Design review of a minibinder against YhbY

The target was the RNA-binding protein YhbY from Coxiellaceae, or possibly one domain of it, with this sequence: MMLTRSFQKTLIAKAHSLKPVVQLGQNGLTPAVHDEIDVQLLKHELIKIKLNVQDKEAFEELVRLIPEKHQAFCIQSIGRTIVLYKENPNLRK

The starting design was a minibinder of 87 residues: DEEAELRRLIRRLSRAYRRAARRMGRRGEYRRLERELRREPSPASKLIEMLLFGRELARENPGPDEEARRLYREGLRLLLSAQDRRR

Predicted structure:
């Protein structure tokens, strides 16, 4: 799936008011964290995640890995947060 | 079919989560979930709500039993595979 620029801008605007629903702690990307990200994307399609990582290179690696693992788009990366989008048509059935 | 599989899984999860909530002293939260599920329009949306509830129970230790955890993983796999088929 590819996102248009117009749709991406809409998502960025919506993301402004979001609070993180997942926070990555000292244990990093555990299986439980991955499952939570999946369930939150299934429920909300657009979510904010806080990555409590001090190292810049580790942060940048997570920004690459998380969208790939969850087959989601990273819409925005500001500070230690990222915003993910993954469409779930099954919400409307 | 897929919808029937979702409904069967929902029933199994309901029994498992009701049992877990009772053991954990959280029966009131489970009853609230049941009321919320009546408002969900589809089996897929009901299953999503149930998985969120199961995650909440799992924040405590001990949380849901092994059968509940297995059903959780099965439900998540089913939802993700259905989502992938629509991409």
């Amino acid at each position: 799936m590819m996102l248009t620029r117009s749709f991406q801008k809409t998502l960025i605007a919506k993301a402004h008011s979001l609070k993180p629903v997942v926070q990555l702690g000292q244990n990093g990307l555990t299986p439980a964290v991955h499952d939570e990200i999946d369930v939150q994307l299934l429920k909300h399609e657009l979510i904010k995640i806080k990555l409590n990582v001090q190292d810049k290179e580790a942060f940048e690696e997570l920004v690459r890995l998380i969208p790939e693992k969850h087959q989601a788009f990273c819409i925005q990366s500001i500070g230690r947060t990222i915003v993910l989008y993954k469409e779930n048509p099954n919400l409307r059935k | 079919d897929e919808e029937a599989e979702l409904r069967r899984l929902i029933r199994r999860l309901s029994r498992a989560y009701r049992r877990a909530a009772r053991r954990m002293g959280r029966r009131g939260e489970y009853r609230r979930l049941e009321r919320e599920l009546r408002r969900e329009p589809s089996p897929a949306s009901k299953l999503i709500e149930m998985l969120l509830f199961g995650r909440e129970l799992a924040r405590e230790n001990p949380g849901p039993d092994e059968e509940a955890r297995r059903l959780y993983r099965e439900g998540l796999r089913l939802l993700l595979s259905a989502q992938d088929r629509r991409r």

The site centred on a target helix that displayed hydrophobic V39 and L42, flanked by acidic D35, E36 and D38 and by basic K43. It extended to Q71 and the target's C-terminal stretch from K86 to K93. All structures and outcomes here came from computed predictions of the interface, with no affinity measured.

The starting binder met this site mainly through two helices. On its helix 3, I48, L51 and L52 together covered target V39, L42 and K43, while E49 and R55 formed salt bridges. On its helix 4, Y72, L76, L79 and L80 lay along the same target helix, and Q83 and R86 reached the C-terminal stretch. Each round mutated the best design so far, called the parent.

Round 1 tried L51F/R87K, which was predicted to bind far worse than the starting design. Binder L51 had rested against target V39, and binder R87 had donated a hydrogen bond to target Q71. The variant could not be placed reliably on the target, so its contacts were unknown. A phenyl ring may have crowded V39, or lysine may have missed the hydrogen bond, but the effects could not be separated.

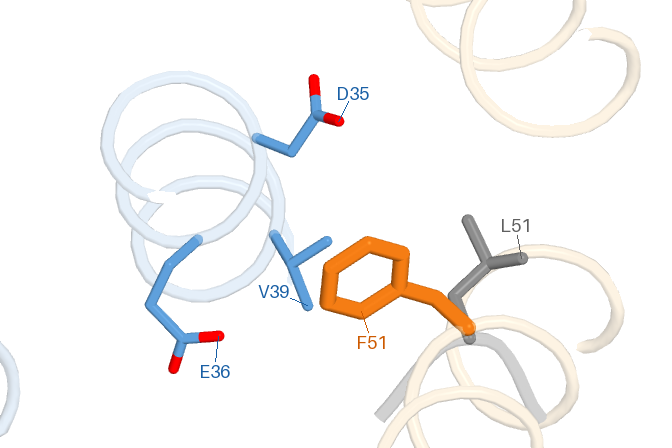
Binder mutation L51F near target D35, E36 and V39, with the old side chain in gray, the new one in orange and target residues in blue. Here and below, any dashes link polar atoms that lie close in one sampled model; the text goes by what most predictions agree on, which may be fewer bonds.

In round 2, L76Y/D84S was expected to reduce affinity sharply. The parent's L76 sat among target D35, D38 and V39, whereas its D84 only grazed target Q71. No dependable model of the new complex emerged. The more central position made the bulky tyrosine the likelier cause, although the serine could have contributed.

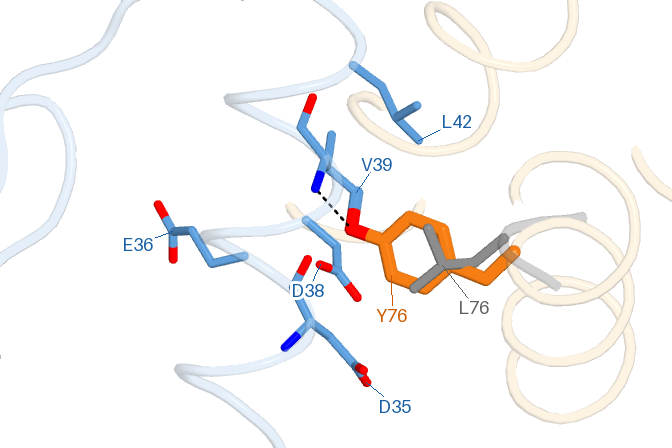
Binder mutation L76Y beside target D35, E36, D38, V39 and L42.

Round 3 introduced L51Y/R55K, and predicted binding was much worse. Before the change, binder L51 contacted target V39, and binder R55 lay against target E36 in a salt bridge. Afterwards the binding mode was uncertain. Tyrosine may have been too large for the spot beside V39, while lysine kept the charge but lacked arginine's reach and its ability to make paired hydrogen bonds with a carboxylate.

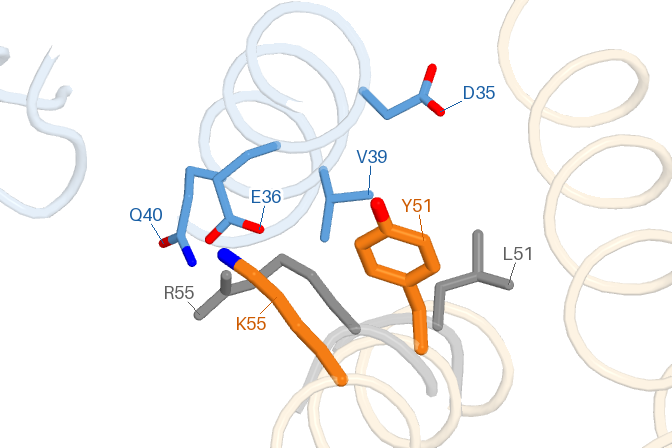
Binder mutations L51Y/R55K with target D35, E36, V39 and Q40.

A large loss of affinity was predicted for S42W in round 4. Binder S42 lay in a loop at the edge of the interface, just brushing target N90 and K93, and the mutant had no trustworthy placement. Such light contacts did not explain the loss. The large indole ring may have disturbed the loop or obstructed the target's tail.

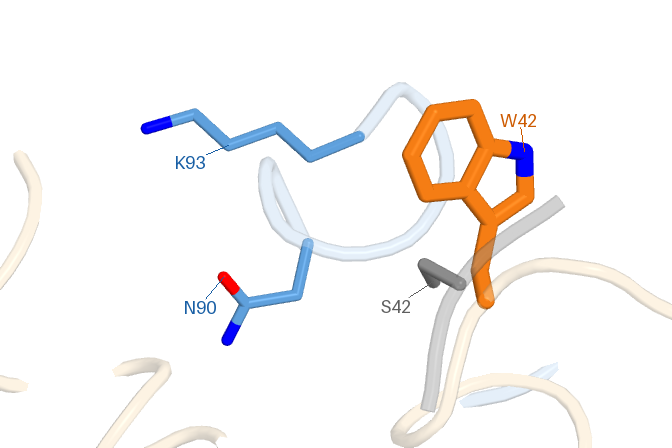
Binder mutation S42W next to target N90 and K93.

Round 5 combined S42P/E49L and was also predicted to bind far worse. It altered the same peripheral loop and removed the carboxylate through which binder E49 had paired with target K43. With no reliable complex to inspect, both the loss of that salt bridge and the backbone restriction imposed by proline remained plausible causes.

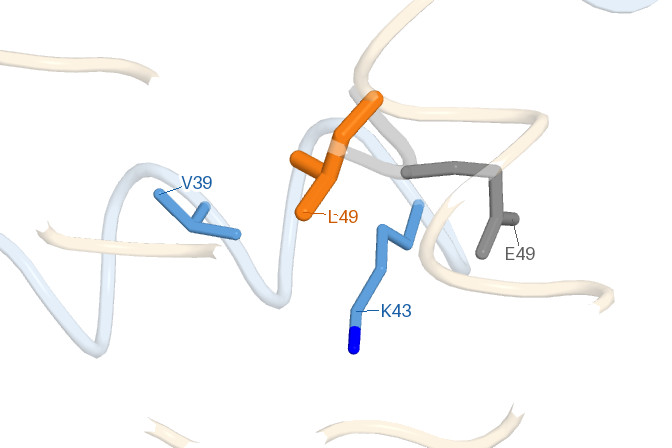
Binder mutation E49L shown with target V39 and K43.

The conservative mutation I48V, in round 6, was expected to reduce affinity greatly. Binder I48 had nestled against target L42 and K43, and the valine version could not be positioned with confidence. Valine retains the branching of isoleucine but is one carbon smaller, which suggested that this position needed the full reach of the longer side chain.

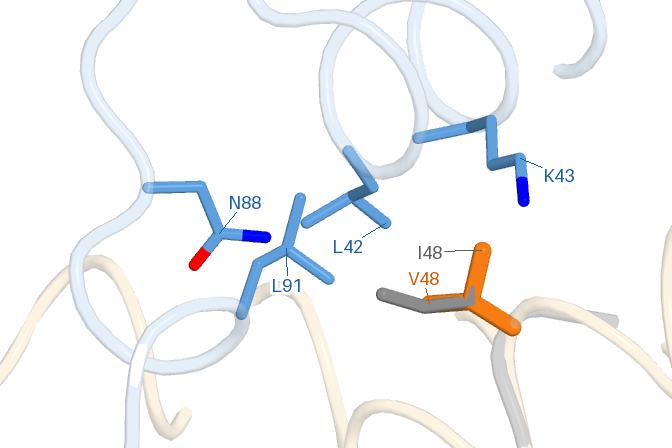
Binder mutation I48V among target L42, K43, N88 and L91.

Round 7 tested L76V alone, and the design was predicted to bind much worse. Leucine had spanned target D35, D38 and V39, while valine gave no convincing bound arrangement. Valine is shorter and less favorable in a helix, so either poorer packing or a less stable helix 4 could have been responsible. The starting design remained the parent.

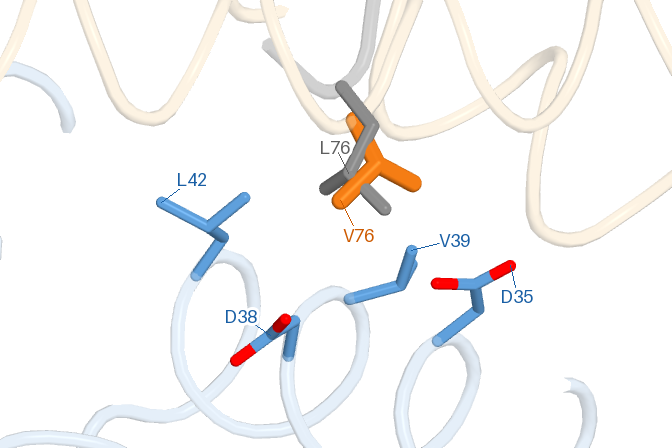
Binder mutation L76V facing target D35, D38, V39 and L42.

In round 8, Q83R was expected to enhance affinity greatly. Binder Q83 had leaned on target K86 and N88, with hydrogen bonds to K86 and the backbone of E87. Arginine gave up those hydrogen bonds, kept the packing and also reached target L42. Its long side chain may have helped by linking the hydrophobic patch to the C-terminal stretch, apparently outweighing the cost of a positive charge near K86. Q83R was carried forward.

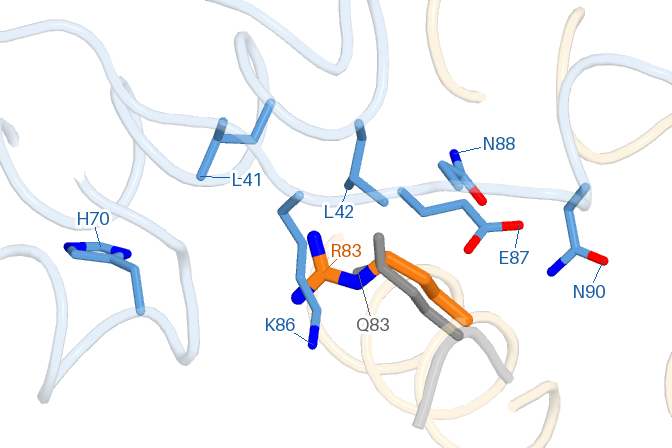
Binder mutation Q83R with target L41, L42, H70, K86, E87, N88 and N90.

Round 9 added L80K, which was predicted to bind worse than the new parent. Binder L80 had contacted both D38 and L42 of the target. Lysine stayed against D38 and formed a salt bridge with it, but no longer covered L42, and the hydrogen bond from binder R86 to target N90 also disappeared. The new charge pair seemed a poor exchange for hydrophobic contact with L42.

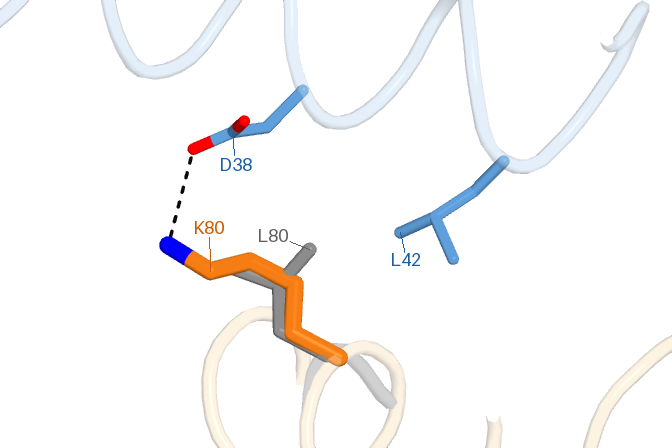
Binder mutation L80K beside target D38 and L42.

With A82P/R86H in round 10, expected affinity fell steeply. In the parent, A82 scarcely met target N90, while R86 hydrogen-bonded to N90 and lay against target K93 despite their like charges. The variant's position on the target was unresolved. Proline lacks the backbone amide hydrogen that a helix uses and may have distorted the end of helix 4, and histidine may have fallen short of N90.

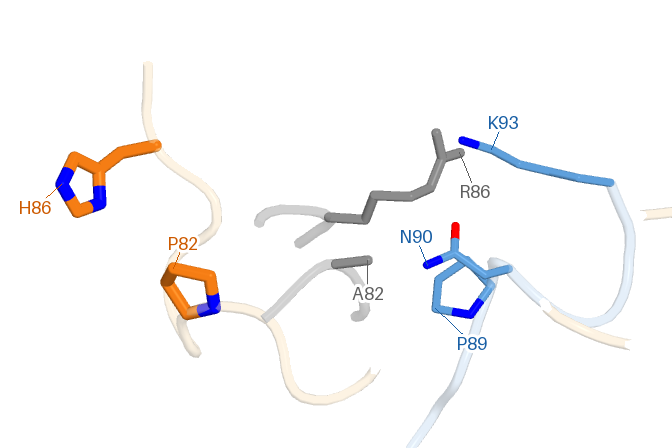
Binder mutations A82P/R86H, with the variant superimposed on the parent's pose, near target P89, N90 and K93.

Round 11 made I48F/R83A, for which the prediction was far worse binding. Both original side chains had touched target L42, with binder I48 also meeting K43 and binder R83 meeting K86 and N88. No credible complex was obtained. Alanine removed the long side chain that had helped in round 8, and phenylalanine may have fitted poorly in place of isoleucine, but neither was tested alone.

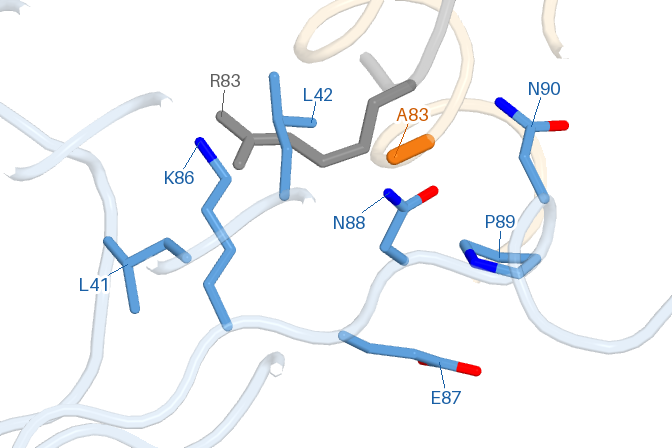
Binder mutation R83A with target L41, L42 and K86 through N90.

R59K/L76Y followed in round 12 and was expected to reduce affinity by a wide margin. Binder R59 had only skimmed target E36, whereas binder L76 sat against the target helix, and the variant's contacts could not be established. Both designs containing L76Y had now fared badly with different accompanying mutations, which strengthened the suspicion against tyrosine without isolating it.

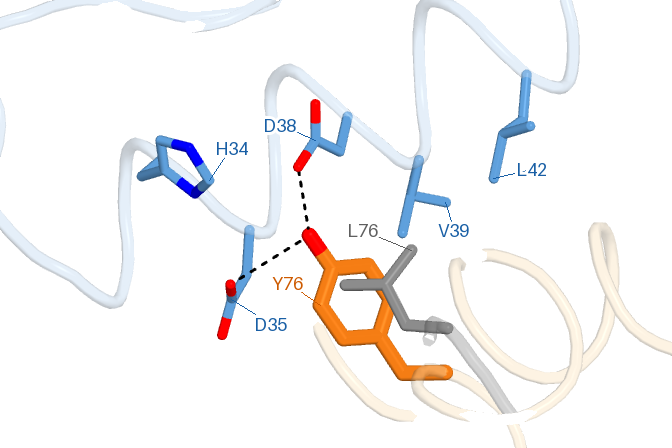
Binder mutation L76Y alongside target H34, D35, D38, V39 and L42.

The round 13 variant, L52A/L80K, was predicted to bind far worse. Binder L52 had pressed against target V39 and K43, which alanine hardly reached. Binder K80 again traded contact with target L42 for a salt bridge to D38. Elsewhere, target V39 gained contact with binder Y72 and lost it with L76. The loss exceeded that from L80K alone on the same parent, suggesting that the packing of L52 mattered in its own right.

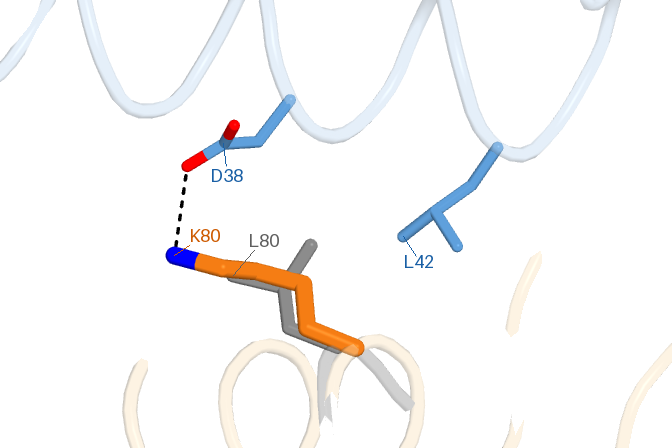
Binder mutation L80K shown against target D38 and L42.

Round 14 tried Y72F/A82V, which was predicted to bind better. In the parent, Y72 made only glancing contact with target D35 and V39, but phenylalanine settled against both, while binder L76 lost its contact with V39. Binder V82 remained as marginal to target N90 as alanine had been. Removing the hydroxyl may have let the ring sit closer to the target helix, though a contribution from valine could not be excluded. Both mutations joined Q83R in the new parent.

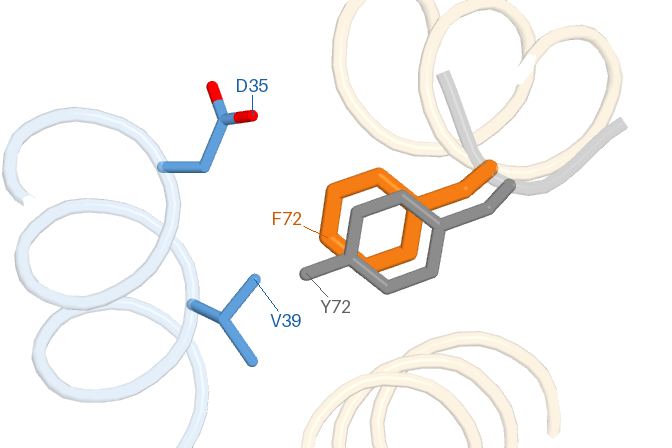
Binder mutation Y72F next to target D35 and V39.

In round 15, L51I was expected to reduce affinity substantially. Isoleucine contacted target V39 just as leucine had, so the contacts did not account for the result. Moving the branch closer to the backbone may have altered the fit or strained helix 3. A need for leucine's particular shape would also agree with the losses in the designs carrying L51F and L51Y.

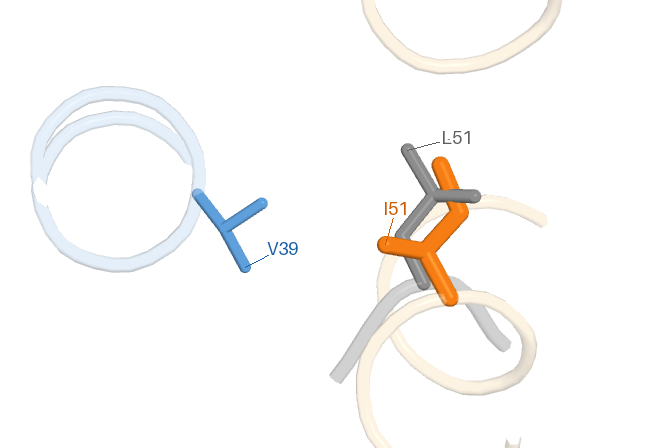
Binder mutation L51I facing target V39.

Round 16 paired L52I/L76A, and much worse binding was predicted. The parent's L52 had covered target V39 and K43, and its L76 had lain against target D35 and D38. The variant yielded no reliable binding mode. Reshaping one leucine and truncating the other may have loosened both helices against the target, although the share of each mutation was unknown.

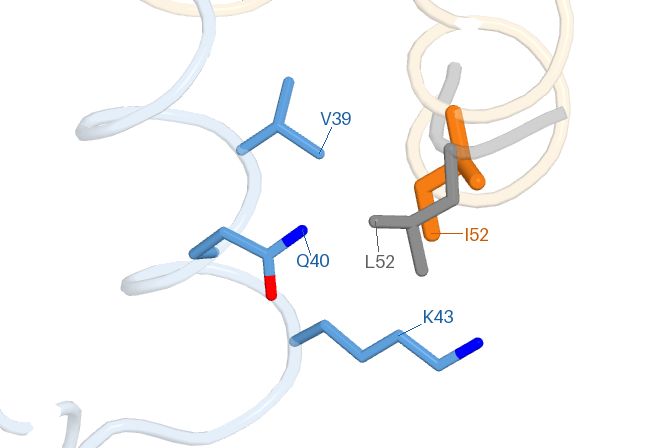
Binder mutation L52I near target V39, Q40 and K43.

The best design came from round 14 and carried Y72F/A82V/Q83R. It was predicted to bind far better than the starting design, and its interface was modelled with confidence. Its sequence was: DEEAELRRLIRRLSRAYRRAARRMGRRGEYRRLERELRREPSPASKLIEMLLFGRELARENPGPDEEARRLFREGLRLLLSVRDRRR

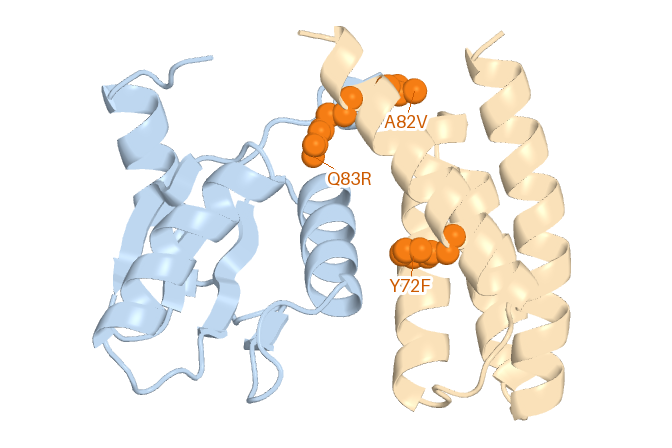
The whole final complex, with the target in pale blue, the binder in pale orange and the side chains changed by Y72F/A82V/Q83R as orange spheres.

Overall, the predictions favored close hydrophobic coverage of target V39 and L42. Binder L51, L52 and F72 surrounded V39, binder I48, L79, L80 and R83 surrounded L42, and binder L76 lay against target D35 and D38. Single mutations supported isoleucine at binder position 48 and leucine at 51, 76 and 80. The clearest gain came from the long arginine side chain at 83, while phenylalanine at 72 was favored in combination with valine at 82. L79 was never varied.

Around that core, the favored design matched the target's charges, with salt bridges from binder E49 to target K43, from binder R55 and R59 to target E36, and from binder R73 to target D35. Binder R86 added a hydrogen bond to target N90. None of these polar residues was mutated alone, so their individual value stayed uncertain.

The predictions argued against shortening or rebranching the binder's core aliphatic side chains, giving up contact with target L42 for a salt bridge, and placing tryptophan at binder position 42. With less certainty, because the evidence came from paired mutations, they also disfavored aromatic rings at binder positions 48, 51 and 76 and proline at 42 or 82.